# Nanobody variants against a Pseudomonadota thioesterase superfamily protein

The target was a thioesterase superfamily protein from Pseudomonadota. Its site combined part of a helix, the largely hydrophobic stretch after it, and a loop near the C-terminus.

Target sequence: MRRAIVKVETQSEAQFHDIDPMNIVWHGNYPRFFELGRVKLLDEIAYGYEEMKASGFAWPVIEMNIRYAHPIVLREKIIIVAGLTEWENRLKIDFEIRNKETNKRLCKAYTTHVAVDIKTNNMLWETPDVFRKKLEPFLK

Starting nanobody: QLQLVESGGGLVQAGGSMRLSCAASGTIANLIVGWHRQAPGKQRELVARILLIVEYYDDSVKGRFTISRDNTKNTVYLQMNSLKVEDTAVYYCAAIHPLRRRAGSDGYQYWGQGTQVTVSS

The predicted pose of the binder on its target:
């Protein structure tokens, strides 16, 4: 995640309910790990879920890309890194998942979100001012 | 094609409560879902909307009505409290994908048939 203006880390551990019949994290469970990183990132910029609700903009995911570099096993301790890499027209967050002990990269991903004004149903061409103001401390 | 079916309407006395349900034939987790109402002789008006965690309420119902969703049941609810005679209307559920909306207030792609709510004094 080169050029992230804000980057956060959080920790997690693969749980029994994450595991598929091959004894590795099922490929469909990775977005749950990304959510942990995204929550922390949004809180870091003071645009967490309560602020998002108050702003009247929803941020649906329009694109998700996941590269599965190495399997994650039961009880593996991981670091989830989330970085904000685009913010002018859409909100793009890059993710890495690394083994906590070895720092080996296990996954690389991103999600892209657009702002929707719930009052008007309008999808915005540019991100709204309320969001951009939250980023000002991180852009200089 | 997504089908929406409203239920829960009926007759209620002023001050009472009622819960409307909008059952969808498929997933609504990523859709804008709204409740609209049309009283006799009036234009259809927006009551409430939900997308993800974000809710919107018309000023006439704010504090009295609550929109919610249960994605495991593909259902959106409208909890209506402290009902007034002026809430009498046919209530419609409507939905649209946020990326396929058109400009304008009523660009919904899917509509239910409506459920009657009658509030007596």
């Amino acid at each position: 995640m080169r050029r992230a203006i804000v980057k956060v880390e959080t920790q997690s551990e693969a749980q029994f309910h994450d595991i598929d019949p091959m004894n590795i994290v099922w490929h469909g469970n990775y977005p749950r790990f990304f959510e942990l990183g995204r929550v922390k990132l949004l809180d870091e910029i003071a645009y967490g879920y309560e602020e998002m609700k108050a702003s009247g903009f929803a941020w649906p995911v329009i694109e998700m890309n996941i590269r599965y570099a190495h399997p994650i096993v039961l009880r593996e301790k991981i670091i989830i890194v989330a970085g904000l890499t685009e913010w002018e027209n859409r909100l793009k967050i890059d993710f890495e998942i690394r083994n906590k002990e070895t720092n080996k990269r296990l996954c690389k991903a991103y999600t892209t979100h657009v702002a929707v004004d719930i009052k008007t149903n309008n999808m915005l061409w540019e991100t709204p001012d309320v969001f951009r103001k939250k980023l000002e401390p991180f852009l200089k | 094609q997504l089908q929406l079916v409203e239920s829960g309407g009926g007759l209620v006395q002023a001050g009472g409560s009622m819960r409307l349900s909008c059952a969808a034939s498929g997933t609504i987790a990523n859709l804008i879902v709204g409740w609209h109402r049309q009283a006799p002789g009036k234009q259809r008006e927006l009551v409430a909307r939900i997308l993800l965690i974000v809710e919107y309420y018309d000023d006439s119902v704010k504090g009295r009505f609550t929109i919610s969703r249960d994605n495991t049941k593909n259902t959106v609810y409208l909890q209506m409290n402290s009902l007034k005679v002026e809430d009498t209307a046919v209530y419609y559920c409507a939905a649209i994908h946020p990326l396929r909306r058109r400009a304008g207030s009523d660009g919904y792609q899917y509509w239910g048939q409506g459920t009657q709510v009658t509030v007596s004094s």

All structures and outcomes here were predicted by a model, and none was measured. Numbering runs sequentially along each chain and follows no antibody scheme. Each design was compared with the best so far, called the working design.

## E55V and Y56W

In the binder's CDR2, E55 grazed target I118, while Y56 rested against target I118 and K119. Replacing both was strongly disfavored by the calculation. No reliable pose emerged, and the effects of the two replacements could not be separated.

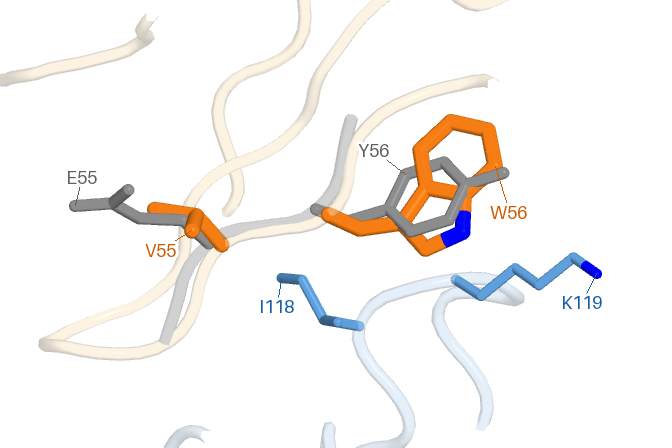
Y56W and E55V near target I118 and K119, with old side chains gray, new ones orange and target residues blue. Only one of the repeated predictions is pictured each time, with dashes for its possible hydrogen bonds; the text follows the consensus of the predictions, so the two can differ.

## Y56W and L99Y

Here Y56W came with a replacement of L99, a CDR3 residue touching target I62. The modelled interaction got much weaker, and the binder could not be placed with confidence. Both new side chains were larger, so either might have crowded the interface.

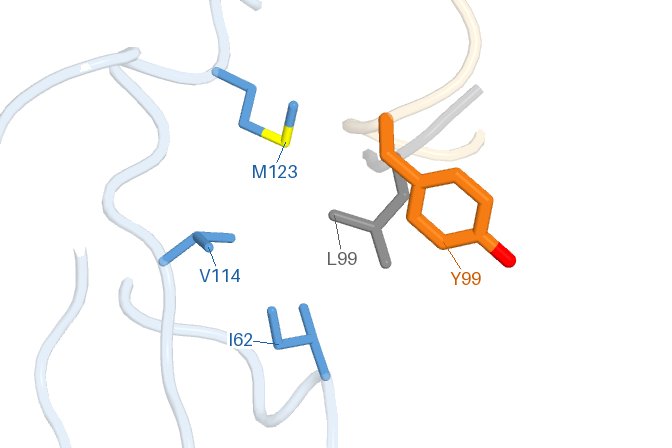
L99Y overlaid on the earlier pose, beside target I62, V114 and M123.

## L52M and V54I

Binder L52 lay against target P60, and V54 sat among target G56, F57, A58 and I118. With both replaced, the modelled interaction was essentially unchanged, so the start remained the working design. Methionine additionally reached target W59, and isoleucine reached target M52 and K53, but the wider contact brought no evident benefit.

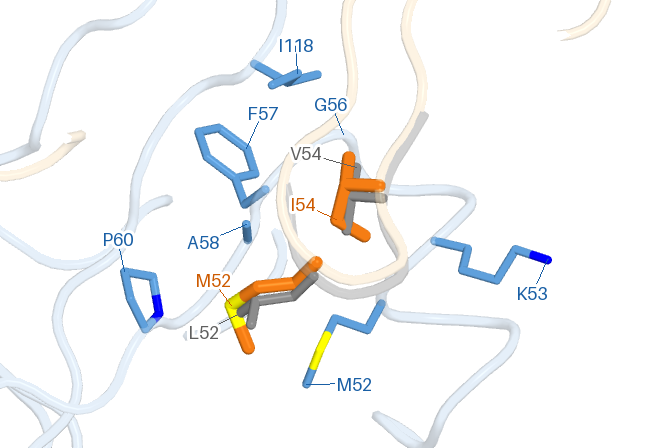
V54I and L52M with target M52, K53, G56, F57, A58, P60 and I118.

## Y56N and G104A

Binder Y56 leaned on target I118 and K119, whereas G104 in CDR3 had no consistent partner. The calculation heavily disfavored this pair and gave no dependable pose. Losing the aromatic ring was a plausible cause, though alanine could also have restricted the loop.

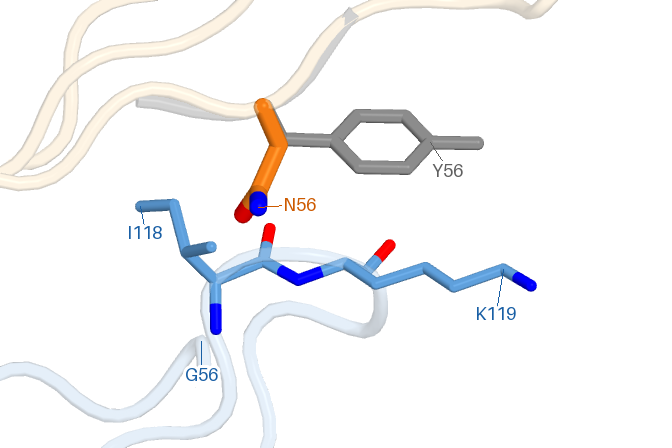
Y56N superimposed on the earlier pose, near target G56, I118 and K119.

## V54I

This design changed only binder V54, the neighbor of target G56, F57, A58 and I118. The modelled interaction became far weaker, with no trustworthy pose. The space may have been too tight for an extra carbon. L52M apparently compensated earlier, though the contacts did not show how.

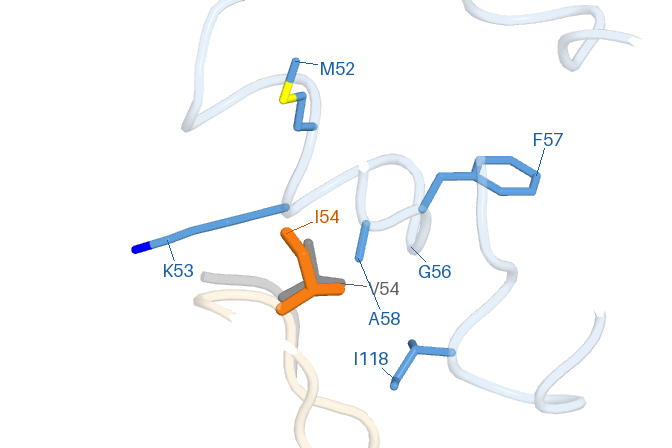
V54I among target M52, K53, G56, F57, A58 and I118.

## I53F

Binder I53 faced the target helix at Y49 and K53. Phenylalanine made the modelled interaction stronger, and this became the working design. The ring kept both partners and added target M52, probably covering more of the helix's nonpolar surface.

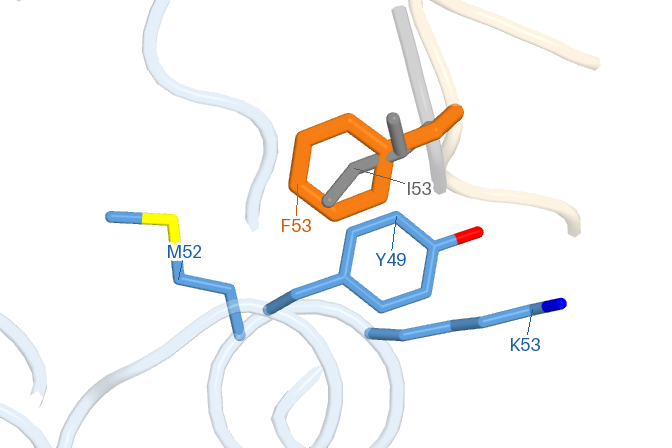
I53F beside target Y49, M52 and K53.

## E55D and I96T

Binder E55 only brushed target K53 and I118, as I96 in CDR3 did target N121. The calculation favored the pair, and both were carried forward.

D55 formed a salt bridge with target K53, while T96 remained marginal. Binder F53 gained a backbone hydrogen bond to that lysine, L51 reached target I118, and L99 reached target M123, although R49 lost its hydrogen bond to target N121. The shorter acid may have positioned its charge better, but neither replacement was tested alone.

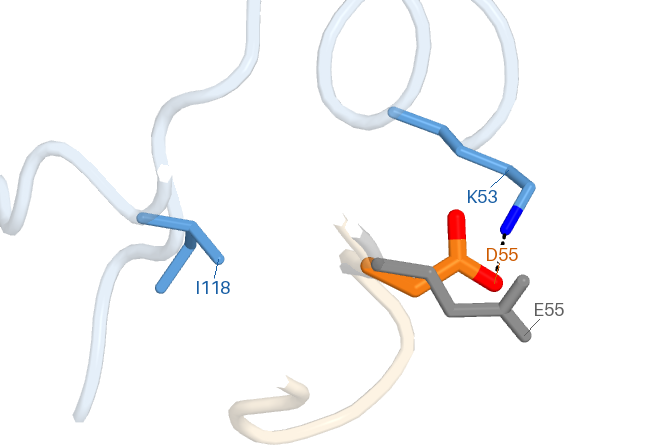
E55D with target K53 and I118.

## F53D and R101S

Binder F53 covered target Y49, M52 and K53, and R101 touched and hydrogen-bonded to target N121 and N122. After these replacements the modelled interaction was much weaker, and the pose was uncertain. Putting a charge against nonpolar surface, removing arginine's reach, or both could have been responsible.

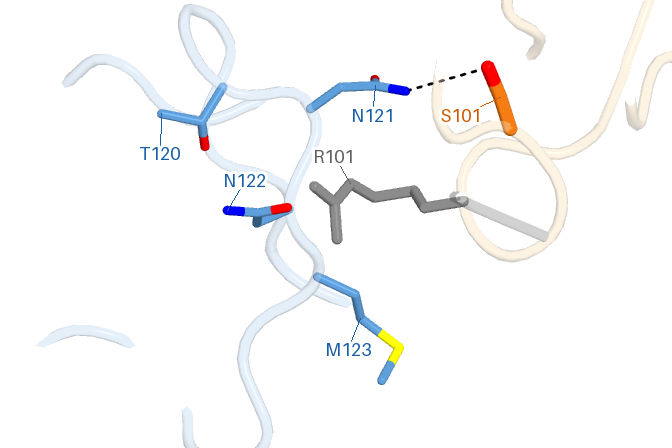
R101S near target T120, N121, N122 and M123.

## F53Y and Y56W

Two binder rings changed: F53 on the target helix, and Y56 on target I118 and K119. This design was disfavored by the calculation.

W56 kept both neighbors, but Y53 retained only target Y49. Binder L51 also lost target I118, and CDR3 lost hydrogen bonds to target N121 and N122. The added hydroxyl may have displaced ring 53, although tryptophan could have contributed too.

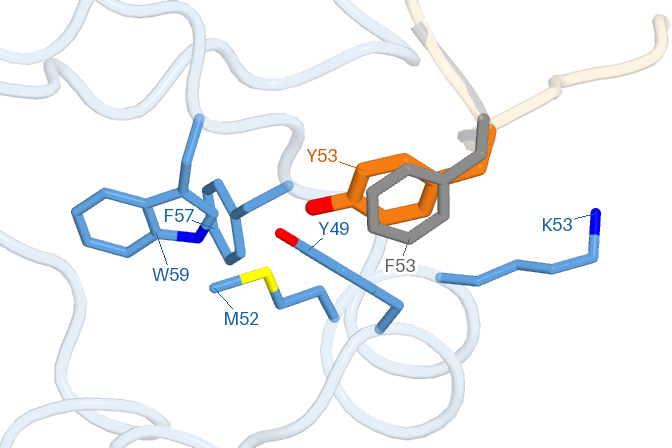
F53Y with target Y49, M52, K53, F57 and W59.

## Y56D

Binder Y56, lying against target I118 and K119, was now replaced alone. The modelled interaction weakened sharply.

Aspartate still touched both residues, but binder R49 shifted from target N121 to K119, L51 lost target I118, and R101 lost its bond to the backbone of target N121. A small acid probably could not replace a ring's coverage of isoleucine and lysine's hydrocarbon stem, even with a positive charge nearby.

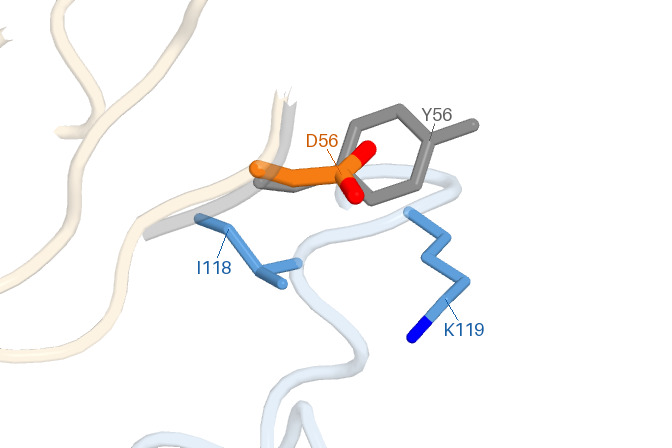
Y56D beside target I118 and K119.

## I32E and Y56K

Binder I32 in CDR1 contacted target N121, and Y56 contacted target I118 and K119. Charging both positions was strongly disfavored by the calculation, which found no convincing pose. Repulsion from target K119 or lost nonpolar packing at either position might have explained it.

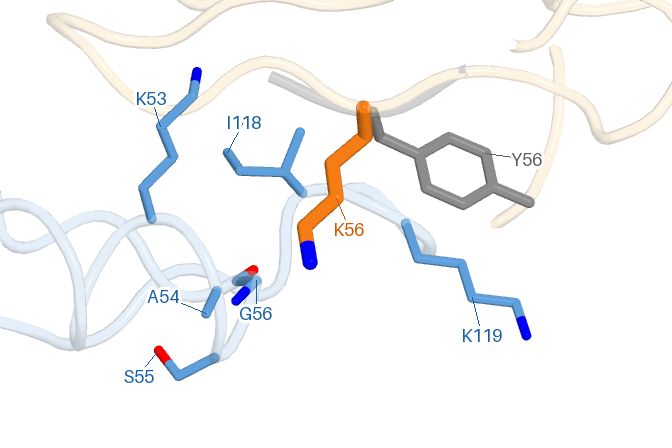
Y56K laid onto the earlier pose, with target K53 through G56, I118 and K119.

## P98A and G107I

In the binder's CDR3, P98 sat against target P60, and G107 skimmed target N121. A far weaker modelled interaction followed these replacements, without a reliable placement. Proline restrains a backbone and glycine permits unusual turns, so either change could have reshaped the loop.

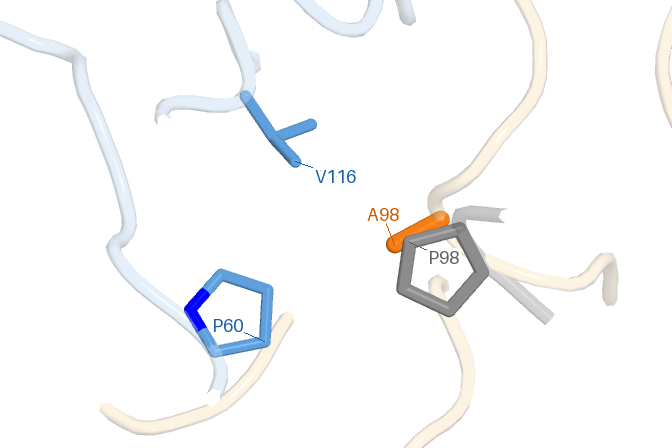
P98A overlaid on the earlier pose, near target P60 and V116.

## R102K and G107D

Binder R102 had no lasting target contact, and G107 made only glancing contact with target N121. The modelled interaction got stronger, and both replacements entered the working design.

D107 stayed peripheral, but the backbones of binder K102 and A103 hydrogen-bonded to target N122. Binder R100 paired backbone to backbone with target M123, and R101 reached target W125. In exchange, I32 lost target N121, P98 lost target P60, and R101 lost its bond to the N121 backbone. This suggested that CDR3 had settled differently, with neither replacement individually proven responsible.

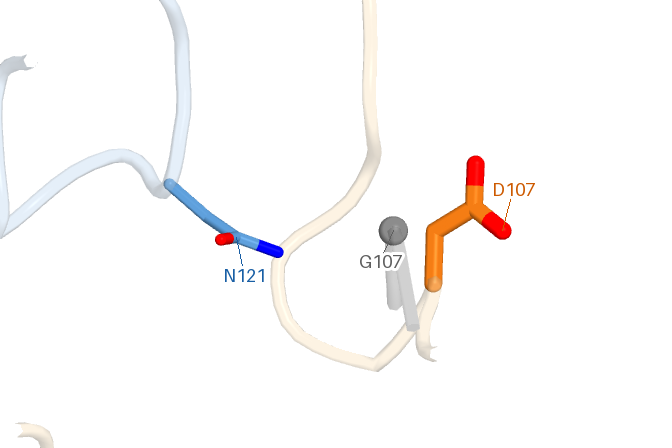
G107D near target N121.

## A103G

The backbone of binder A103 hydrogen-bonded to target N122. The calculation disfavored glycine here.

G103 had no stable contact, and the binder lost the R100 bond to target M123, R101 packing on target W125, and L51 packing on target I118. A new backbone bond from S105 to target N121 did not make up the difference. Glycine's flexibility probably loosened the loop.

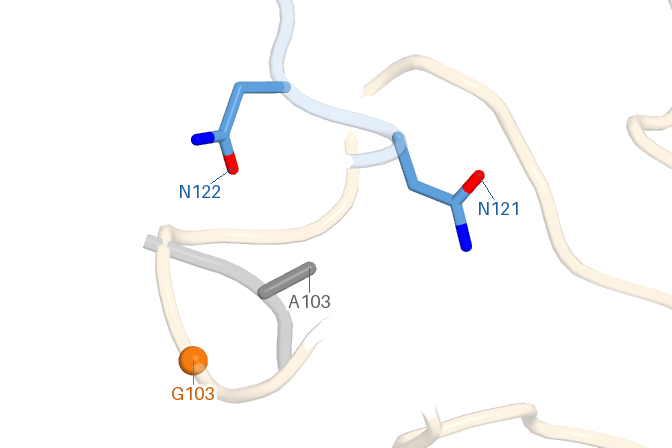
A103G with target N121 and N122.

## D55Q and R101L

Binder D55 held the salt bridge to target K53, while R101 lay along target M123 and W125. Replacing them left the modelled interaction much weaker.

Q55 merely grazed target K53 and I118, and L101 touched target N121 and M123 but missed W125. The F53 and R100 backbone bonds disappeared, as did L99's contact with target M123. Both binder loops seemed to suffer, so the cost could not be assigned to one replacement.

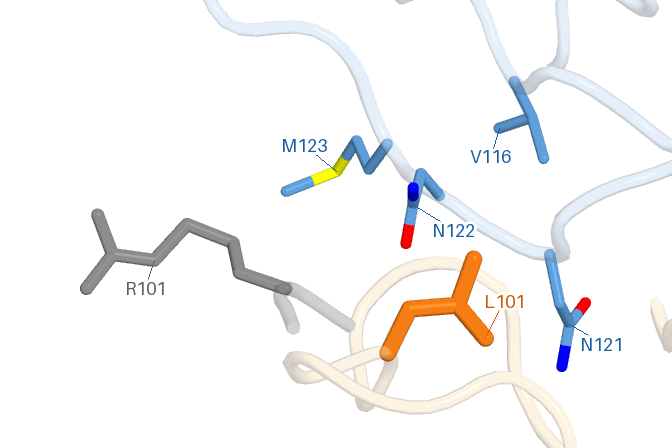
R101L near target V116, N121, N122 and M123, with the old binder laid onto the new pose.

## S105T

Binder S105 scarcely reached target N121. The calculation was about indifferent to threonine, and the working design stayed as it was. T105 was equally peripheral, presumably leaving its extra methyl group little to touch.

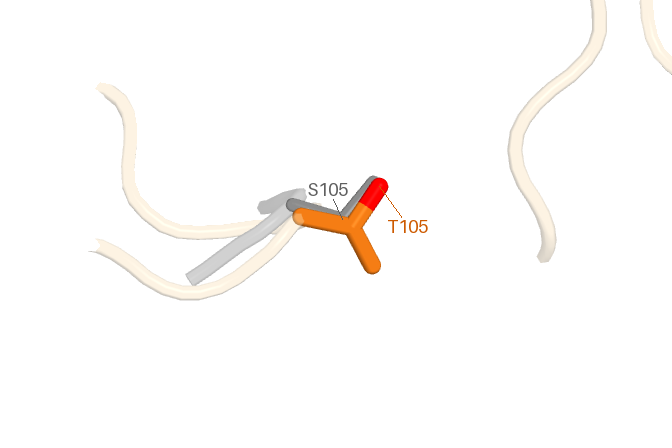
S105T, with no target residue near enough to draw.

## The design with I53F, E55D, I96T, R102K and G107D

The best design overall carried these five replacements, and its modelled interaction was far stronger than that of the start.

Final sequence: QLQLVESGGGLVQAGGSMRLSCAASGTIANLIVGWHRQAPGKQRELVARILLFVDYYDDSVKGRFTISRDNTKNTVYLQMNSLKVEDTAVYYCAATHPLRRKAGSDDYQYWGQGTQVTVSS

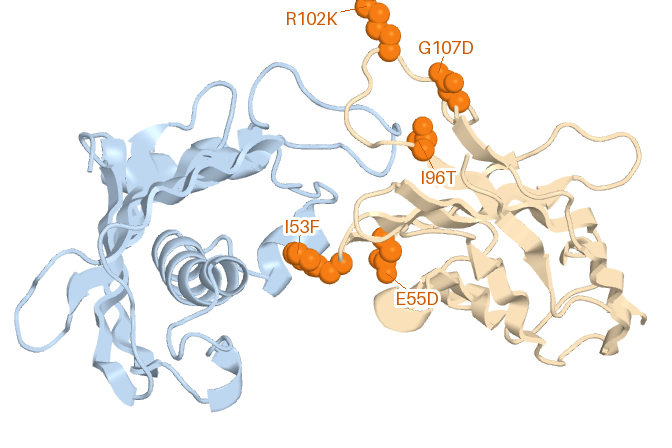
The final complex, with the target pale blue, the binder pale orange and side chains differing from the start as orange spheres.

## What this target wants from a binder

In CDR2, the predictions favored a closely fitted hydrophobic face: phenylalanine at 53 against the target helix, valine at 54, and tyrosine at 56 over target I118 and K119. Leucines at 51 and 52 covered the area around target P60, and aspartate at 55, favored together with T96, paired with target K53.

In CDR3, they favored a backbone able to hydrogen-bond along target N121 to M123, with leucine at 99 on target I62 and M123, arginine at 101 on target M123 and W125, and alanine at 103. The K102 and D107 pair accompanied that arrangement.

The clearest replacements to avoid were Y56D, A103G, and V54I without L52M. Every other design replacing Y56 was also disfavored, as were those replacing F53 or R101, though each carried a second change.